The target is a nucleotidyltransferase, an enzyme of the kind that transfers a nucleotide group onto a substrate; the sequence here may be a single domain of it. The binder is a minibinder of 71 residues built from three helices and the loops around them. Everything that follows, structures and outcomes alike, is a computed prediction of binding, and no assay stands behind it.

Target sequence: MFKQEVQNQIQQHYDKLISLGYNVVGVFLYGSQNYELDYSGSDVDSKAIILPTLNDIVFNRQPVSTTLDMGNGCLCDVKDIRKMFECFKKQNINFVELLFTQYYILNPIYEELFAPMLDNAEKIARYNNYASVNCMCGMAFEKYKALTYPYPSIVDKIEKYGCDPKQLHHILRLKDFIERYCNGESYRTILIPKNKDMLLDIKSNYHYELEYSKNLAKETCEWIKQYKQEYMENNPLEINTEAKDVMEKVMTNLITFSIKNEVCRNE

Starting binder sequence: MKIWPPGYTPEGRPMTREDRKEHQEDFLEYQKPLMSDEEYEDLKEFVDDFHESIDYDDFEQDDEDYLEDLK

Predicted starting complex, target first:
């Protein structure tokens, strides 16, 4: 069910970035609202795509990549299109999901130039099958290490449970994701996990014993690692050249259009 | 004990493959007093083998946990 309050917050993120002077292509919801894993306390976080200036390119300036506070615990990860598209090519599911969110705002002057990214989202999500499964496996392993590591944000959970249940939640989500990805399900379908009731229960009503959780996390990660290995042994590397061409053309056209307008304004 | 924000070094830059190995050694050092010697050796073998199986050169770290620590 579409939640107007989430869209209103995405609009507020967009408006703030415009007021700060960013050359915004779009702002996209990121996180649990995209997976049906949200609850009443869930944050509304976003990622934004911005364009470089002529000087940024001519002088080889580091692409912008920064996180801005949007108020009320909500954040916006702002990235230059060159960096954001690098993230898409690396196939990290938390970046690719931006192309599938129902909660986004596009800058009207860039909308037509950006549209091919949304139109080809499924092809982009399968741009590089080996990068995709490697990323899913690596994410699960990093979550496994985070499960019992006392990061400042989770010290209370370590004291209460001996672990951070959110990390177990993510590992189990990644198992569902990699299996369905490798079986060829559409990315839009995969983003809604089949085990979502269990995943919500872990996040909002955690009741597992520590040793059970550690064993489940370890066993799940080992399964994911083995599954990736078998997938790569039994399936060839696939690079979707159409998806690559779309991403490169969209970036080229957006930057070209923006720089042309920049130069004309200064004349 | 050093705190490694998810995906970042304690100094705040993105981790390289070498940094991830150093972080893993800190993780193991944290875990060692919490378990038996046999349990520790099993854990060490597991994480060392897993680390070698990941192509970190094509790996972009999830920012979600880092964003939580900024809050």

The target site is mixed. Its helices offer a greasy, partly aromatic patch (C137, F141, Y144, C221) ringed by lysines (K83, K90, K143, K145, K225). Beside it lies a loop, Y149 to I154, rich in tyrosine and proline, and strands add T67, L75 and K79. The starting binder covers the patch with helix 2 and the loop after it, while helices 1 and 3 reach the tyrosine-rich loop and the lysines. It serves as the first running best.

What happens when two neighbors in the loop before helix 3 and one residue at the start of that helix change together, as F59M/E60F/E64Q? The mutant is predicted to diminish binding. In the running best, the binder's E60 forms salt bridges with the target's K83 and K90; F60 still packs against both lysines but cannot pair with their charge. M59 keeps G138 and M139 but loses C135 and E142, and Q64 keeps only its packing on Y30. The lost charge pairing at position 60 is a likely contributor, though the three mutations are not separated.

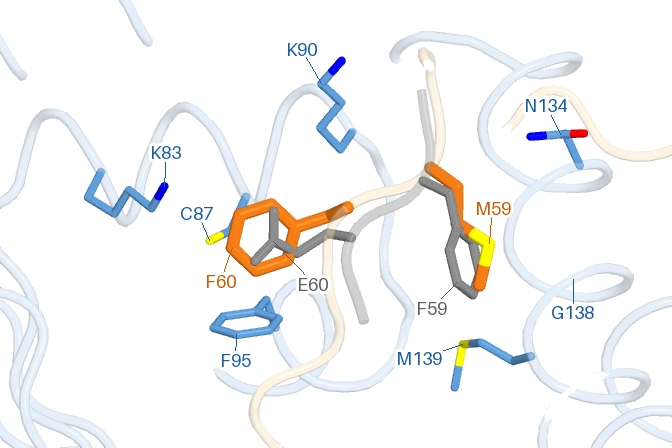
Close-up of E60F and F59M, with the old side chains in gray, the new ones in orange and target residues including K83, K90 and M139 in blue. Dashes in these pictures mark polar contacts in a single prediction; the discussion ignores those that don't recur across predictions.

Next, can helix 3 do without two of its acids while helix 1 gains an aromatic ring, in Q31Y/D65A/D69T? Computed binding goes down, and the running best stands. D65 makes salt bridges with the target's K143 and K166, and A65 reaches nothing. D69 hydrogen-bonds to S153, both side chain and backbone, and T69 hardly meets it. Y31 does gain packing on Y149 and still hydrogen-bonds to T148. That gain probably doesn't repay the polar contacts lost on helix 3.

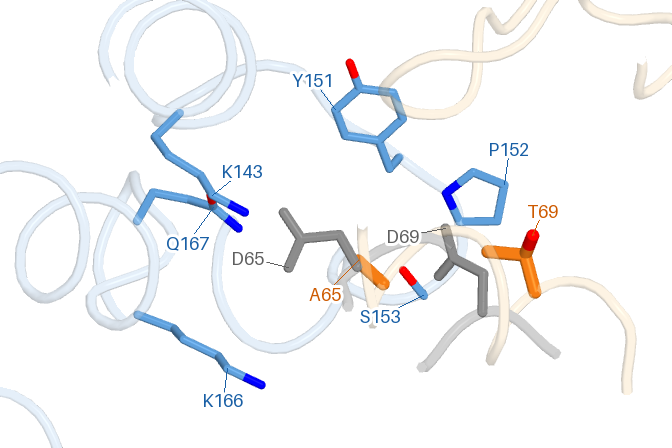
Close-up of D69T and D65A, with target residues K143, K166 and S153 among those drawn.

Would more bulk help? P6F/F50W/D55L enlarges a residue in the N-terminal loop, puts tryptophan in the middle of helix 2, and trades an acid for leucine in the loop that follows. Predicted affinity decreases sharply. Yet F6 adds A146 and Q167 to the Y151 contact that P6 had, and W50 touches the same residues as F50: C137, F141, C221 and K225. The one visible loss is at position 55, where the backbone hydrogen bond to N134 disappears. The larger tryptophan may strain a patch that phenylalanine already fills, but the contacts alone don't account for so large a drop.

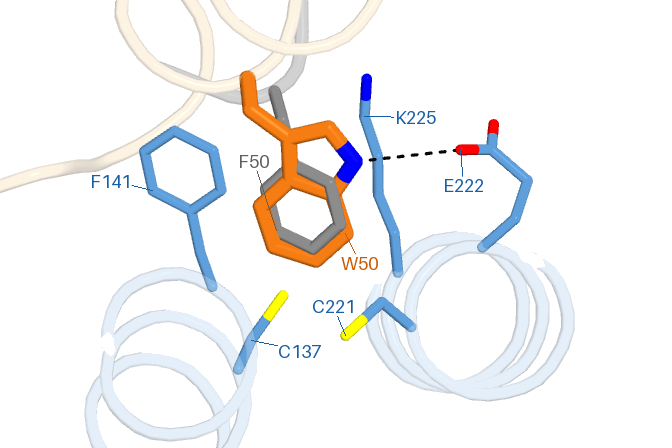
Close-up of F50W, with target residues C137, F141, C221, E222 and K225.

How does the running best respond to D26N/D55F/D65H, which removes three acids, one each from helix 1, the loop after helix 2, and helix 3? This mutant scores below it in the predictions. N26 behaves like D26, just grazing Y149. F55 keeps the backbone hydrogen bond to N134 and even adds packing on N134 and M232. H65, however, has only fleeting contacts where D65 had salt bridges with K143 and K166. Losing a negative charge between two lysines is the likeliest cost, by inference.

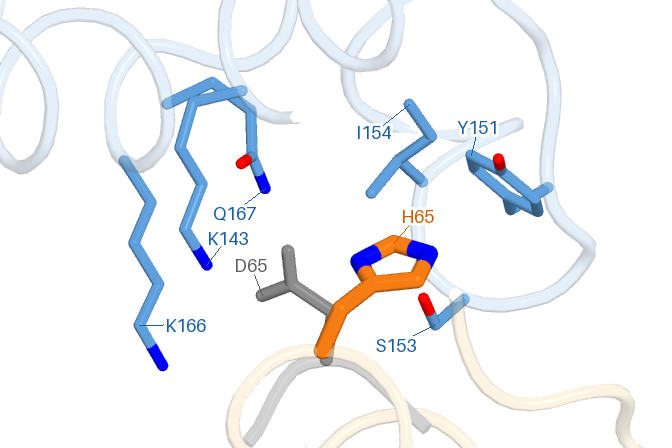
Close-up of D65H, with target residues including K143, S153 and K166.

Now consider F27Y/H51F/L70M: a hydroxyl added to a ring on helix 1, a histidine made phenylalanine on helix 2, and a leucine made methionine near the end of helix 3. It is predicted to boost binding, and it becomes the running best. Y27 packs on the target's K145 and Y149 just as F27 did, and F51 stays on F141 as H51 did. M70 finds T67, which L70 did not touch. The changes are modest, and perhaps the greasier F51 suits the aromatic F141 better, but nothing here isolates one mutation.

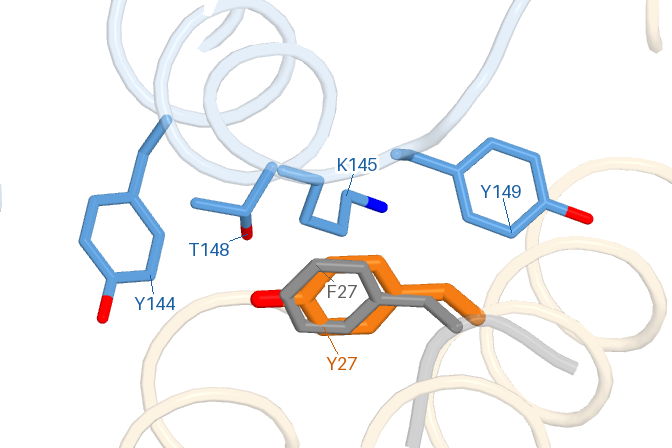
Close-up of F27Y, with target residues Y144, K145, T148 and Y149.

What if the greasy face of helix 2 is thinned, with W4M in the N-terminal loop alongside F46N/F50M? Predicted affinity decreases by a large margin, so Y27, F51 and M70 carry forward without these. F46 packs on the target's Y144, K218 and E222, and N46 only brushes them. M50 keeps F141 and K225 but gives up C137 and C221. W4 had little contact to lose. The short, polar asparagine is probably a poor replacement for a ring against Y144, though M50 shares the blame until it is tested apart.

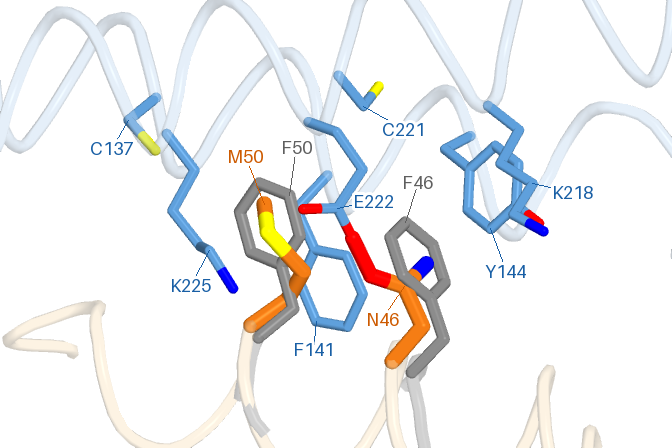
Close-up of F50M and F46N, with target residues including F141, Y144, K218 and C221.

Does methionine at position 50 fare the same in other company? P6R/F50M/D58K pairs it with two new positive charges, one in the N-terminal loop and one in the loop before helix 3. Computed binding goes up, and this mutant is the new running best. M50 holds F141, C221 and K225 and loses only C137. R6 keeps packing on Y151 and gains a hydrogen bond to S153, despite sitting near the like-charged K143. K58 barely meets K90 and N134. Elsewhere, D49 forms a salt bridge with K225. The new polar contacts plausibly help, but the credit belongs to the set.

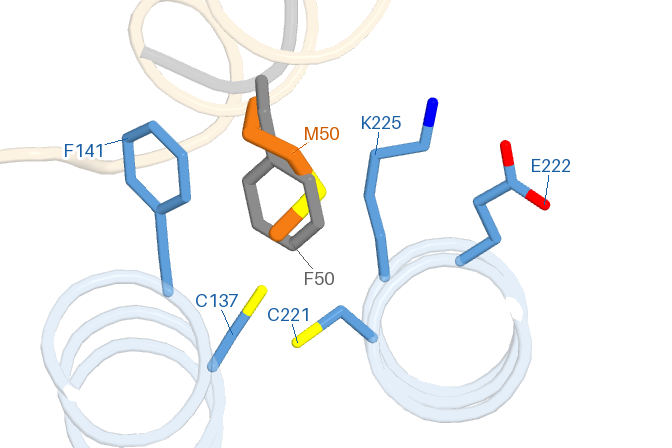
Close-up of F50M, with target residues C137, F141, C221, E222 and K225.

Is the arginine just introduced replaceable by something small? R6S/I54L/E64H tests that, along with a reshaped aliphatic side chain after helix 2 and a histidine at the start of helix 3. The mutant falls far below the running best in the predictions. S6 loses the hydrogen bond to S153 and nearly all its packing on Y151. L54 touches the same C137, G138 and F141 as I54, and H64 keeps Y30 while adding L75. The short serine probably can't reach what arginine reaches, although that may not be the whole story.

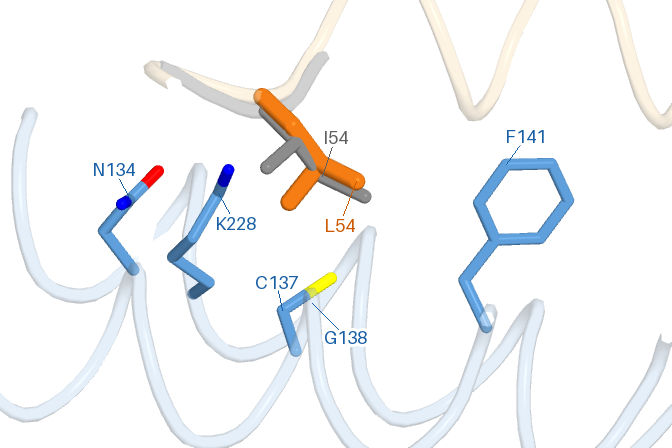
Close-up of I54L, with target residues N134, C137, G138, F141 and K228.

Suppose three polar or charged positions on helix 1 are rewritten as R20Y/H23F/Q24D. What then? Predicted affinity is essentially unchanged, and the running best is kept. Y20 swaps a salt bridge with the target's E142 for packing on it. F23 loses the hydrogen bond to Y151 but still packs there and on Y149, and adds K145. D24 gains a salt bridge with K145. Gains and losses seem to offset each other, which suggests this stretch tolerates more than one kind of contact.

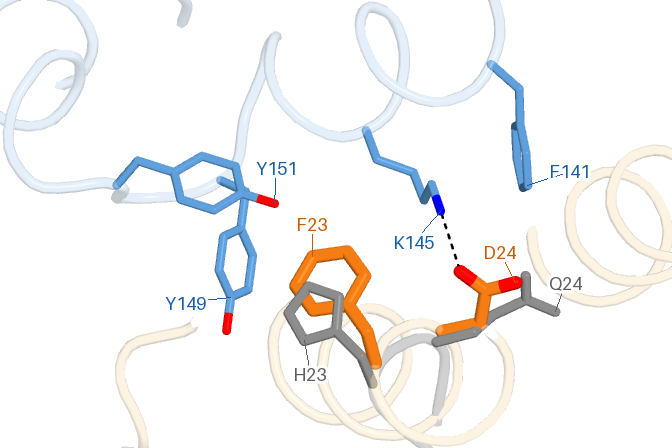
Close-up of H23F and Q24D, with target residues F141, K145, Y149 and Y151.

Can helix 3 trade grease for charge and an acid for a ring? T9N/L67K/D69Y does both, with a change in the N-terminal loop as well. It is predicted to diminish binding. K67 gains salt bridges with the target's D43 and D45 and stays on L75, but leaves T67. Y69 keeps P152 and loses Y151 along with both hydrogen bonds to S153. Position 9 touches nothing before or after. The new salt bridges evidently don't compensate, and the loss at S153 is a reasonable suspect.

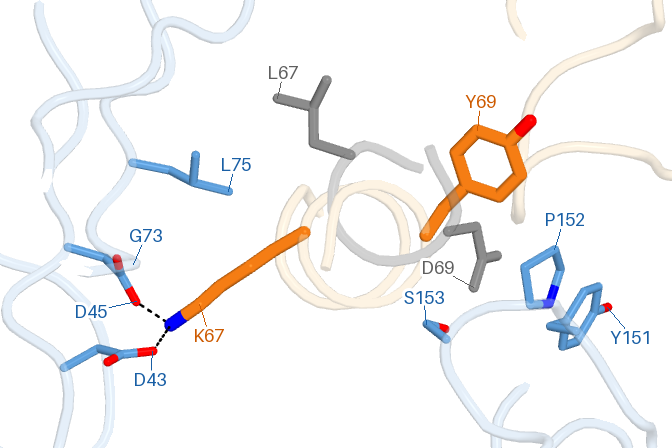
Close-up of L67K and D69Y, with target residues including D43, D45, L75 and S153.

What does a lysine do at position 27 on helix 1, when Y27K comes with K58R in the loop and E68A on helix 3? Computed binding drops steeply. K27 still packs on K145 and Y149, and it even gains hydrogen bonds to the K145 backbone and to Y151. R58 and A68 hardly differ from what they replace, with only light contacts. The likely problem is a positive charge placed beside the target's own K145, where the running best has a neutral ring.

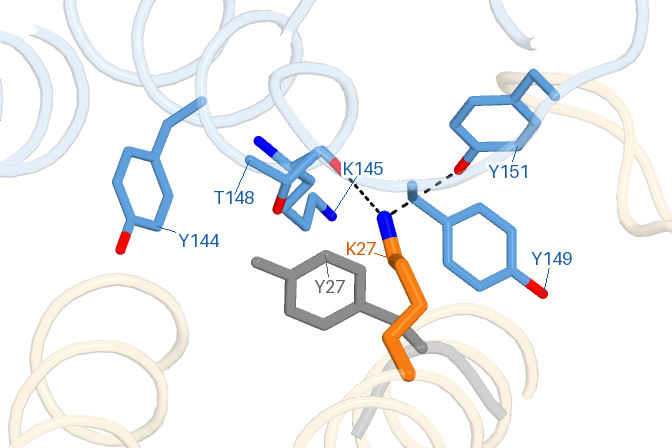
Close-up of Y27K, with target residues Y144, K145, T148, Y149 and Y151.

Consider K58D/E64D/D69Y, which reverses a charge in the loop, shortens an acid at the start of helix 3, and again places tyrosine near its end. It scores plainly below the running best in the predictions. D58 grazes K90 and N134 as K58 does, and D64 still packs on Y30. Y69 once more holds P152 but drops Y151 and the hydrogen bonds to S153. That is the clearest loss, so the bulky ring probably serves this spot less well than the compact acid.

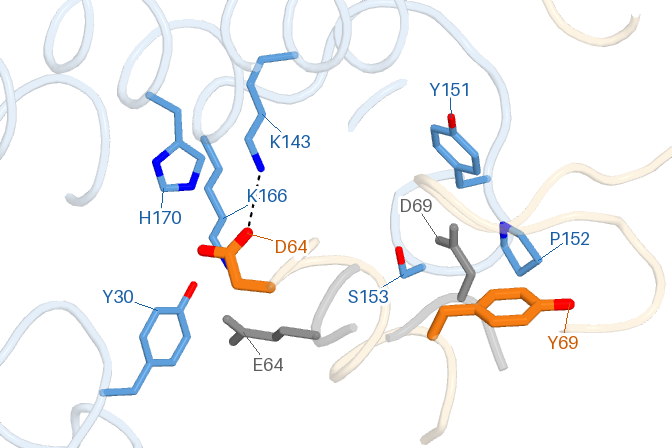
Close-up of D69Y and E64D, with target residues including Y30, Y151, P152 and S153.

If R6 sits near the target's K143, would an acid be better? K2G/R6E/E64R tries it, while also removing a lysine near the N-terminus and reversing the charge at position 64. Predicted affinity decreases. On paper the charges improve: E6 forms a salt bridge with K143 and R64 one with D45. But E6 loses the hydrogen bond to S153, and D62 elsewhere loses its own to N94. Those losses may matter, yet the contacts don't settle why the result is worse.

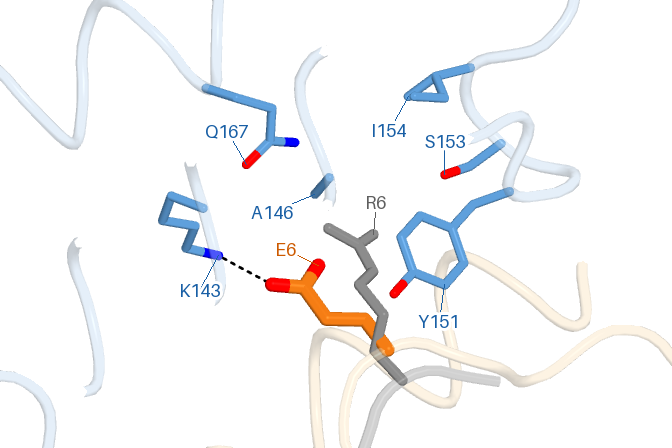
Close-up of R6E, with target residues including K143, Y151 and S153.

What follows from V47F/I54L/D63K, with a larger side chain on helix 2, the leucine at 54 again, and a lysine for an acid on helix 3? The mutant is predicted to diminish binding greatly. F47 keeps F141 and adds Y144 and K145, while L54 again matches I54 contact for contact. D63 has a salt bridge with the target's K79, though it also sits near the like-charged D77; K63 has no lasting contact. The lost salt bridge may contribute, but it hardly explains so large a fall.

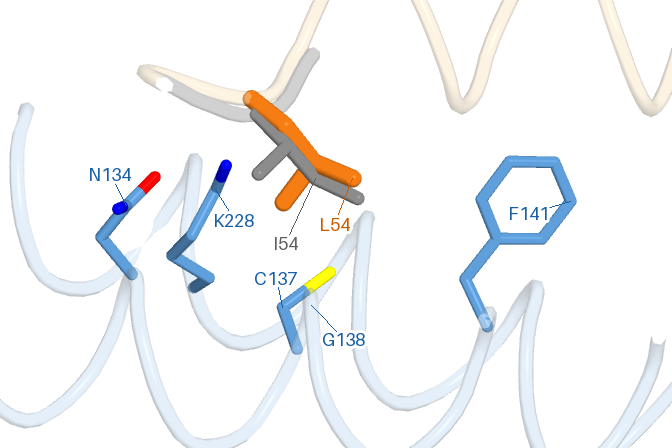
Close-up of I54L, with target residues N134, C137, G138, F141 and K228.

Could greasy side chains replace polar ones at three separate places, as in R6M/H23V/E64L? This mutant scores below the running best in the predictions. L64 gathers the most new packing, touching K47, L75 and D77 as well as Y30. M6 stays on Y151 but loses the hydrogen bond to S153. V23 loses Y149 and Y151 entirely. The small valine likely cannot replace a ring beside those tyrosines, and the added grease at 64 doesn't make up the difference.

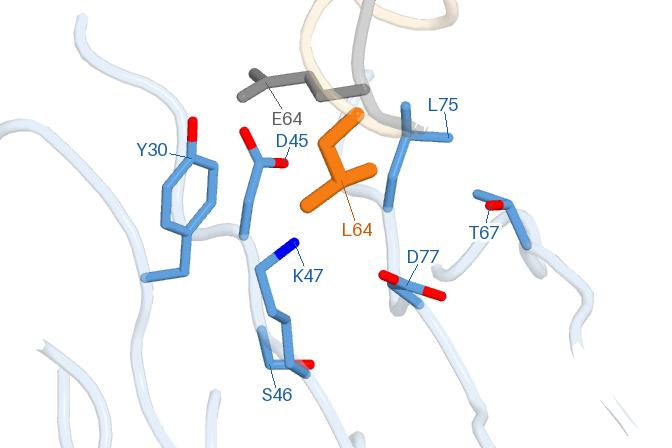
Close-up of E64L, with target residues including Y30, K47, L75 and D77.

Finally, what if position 50 returns to phenylalanine, E60 is shortened by one carbon, and tyrosine is placed at 69, as M50F/E60D/D69Y? Computed binding goes down. F50 regains C137 and keeps its other partners. D60, though, loses the salt bridges with K83 and K90 and the backbone hydrogen bond to N92, keeping only packing on K90. Y69 again gives up S153. The shorter acid probably falls short of the lysines, and the recovered packing at 50 isn't enough to offset the combined losses.

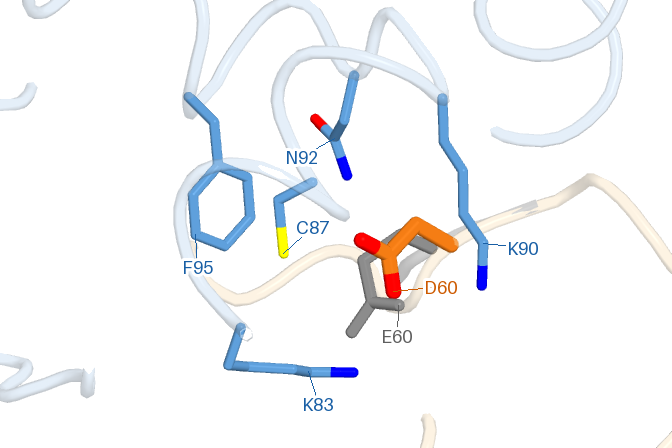
Close-up of E60D, with target residues K83, C87, K90, N92 and F95.

The overall best is therefore the running best that carries P6R/F27Y/F50M/H51F/D58K/L70M, and it is predicted to bind far better than the start.

Final binder sequence: MKIWPRGYTPEGRPMTREDRKEHQEDYLEYQKPLMSDEEYEDLKEFVDDMFESIDYDKFEQDDEDYLEDMK

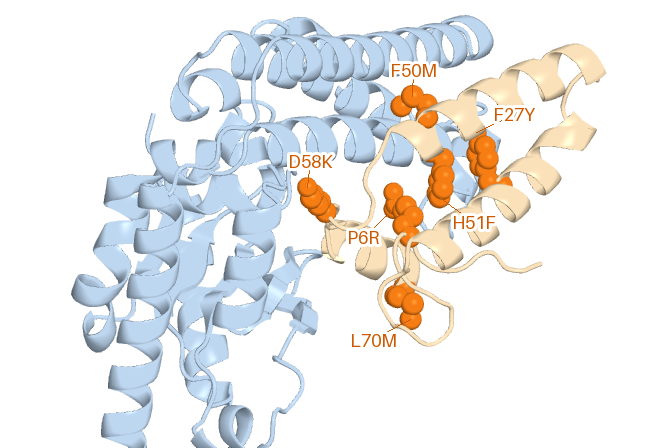
The whole final complex, with the target in pale blue, the binder in pale orange, and the side chains that differ from the start as orange spheres.

What, then, does this target want from a binder? The predictions favor a greasy face on helix 2, with F46, V47, M50 and F51 against F141, Y144 and C221. Asparagine at 46 and tryptophan at 50 both appear in mutants that fall far; methionine at 50 appears in both a losing and a winning set, so its own value stays open. I54 is best left alone, since leucine there accompanies two large drops that its contacts don't explain.

Around that face, they favor acids that meet lysines: E60 for K83 and K90, and D65 for K143. Every replacement tried at either position loses those salt bridges and ranks worse. D69 suits S153, and neither threonine nor tyrosine holds it as well. At position 6, arginine, which packs on Y151 and hydrogen-bonds to S153, outlasts serine, glutamate and methionine.

On helix 1, a neutral ring at 27 suits K145 and Y149, and lysine there is to be avoided. Position 23 seems to accept histidine or phenylalanine, but probably not valine.

Extra contacts are no guarantee: several mutants gain packing or salt bridges and still rank lower. And because mutations always arrive in threes, each of these lessons is a lean rather than a proof, best checked by changing one position at a time.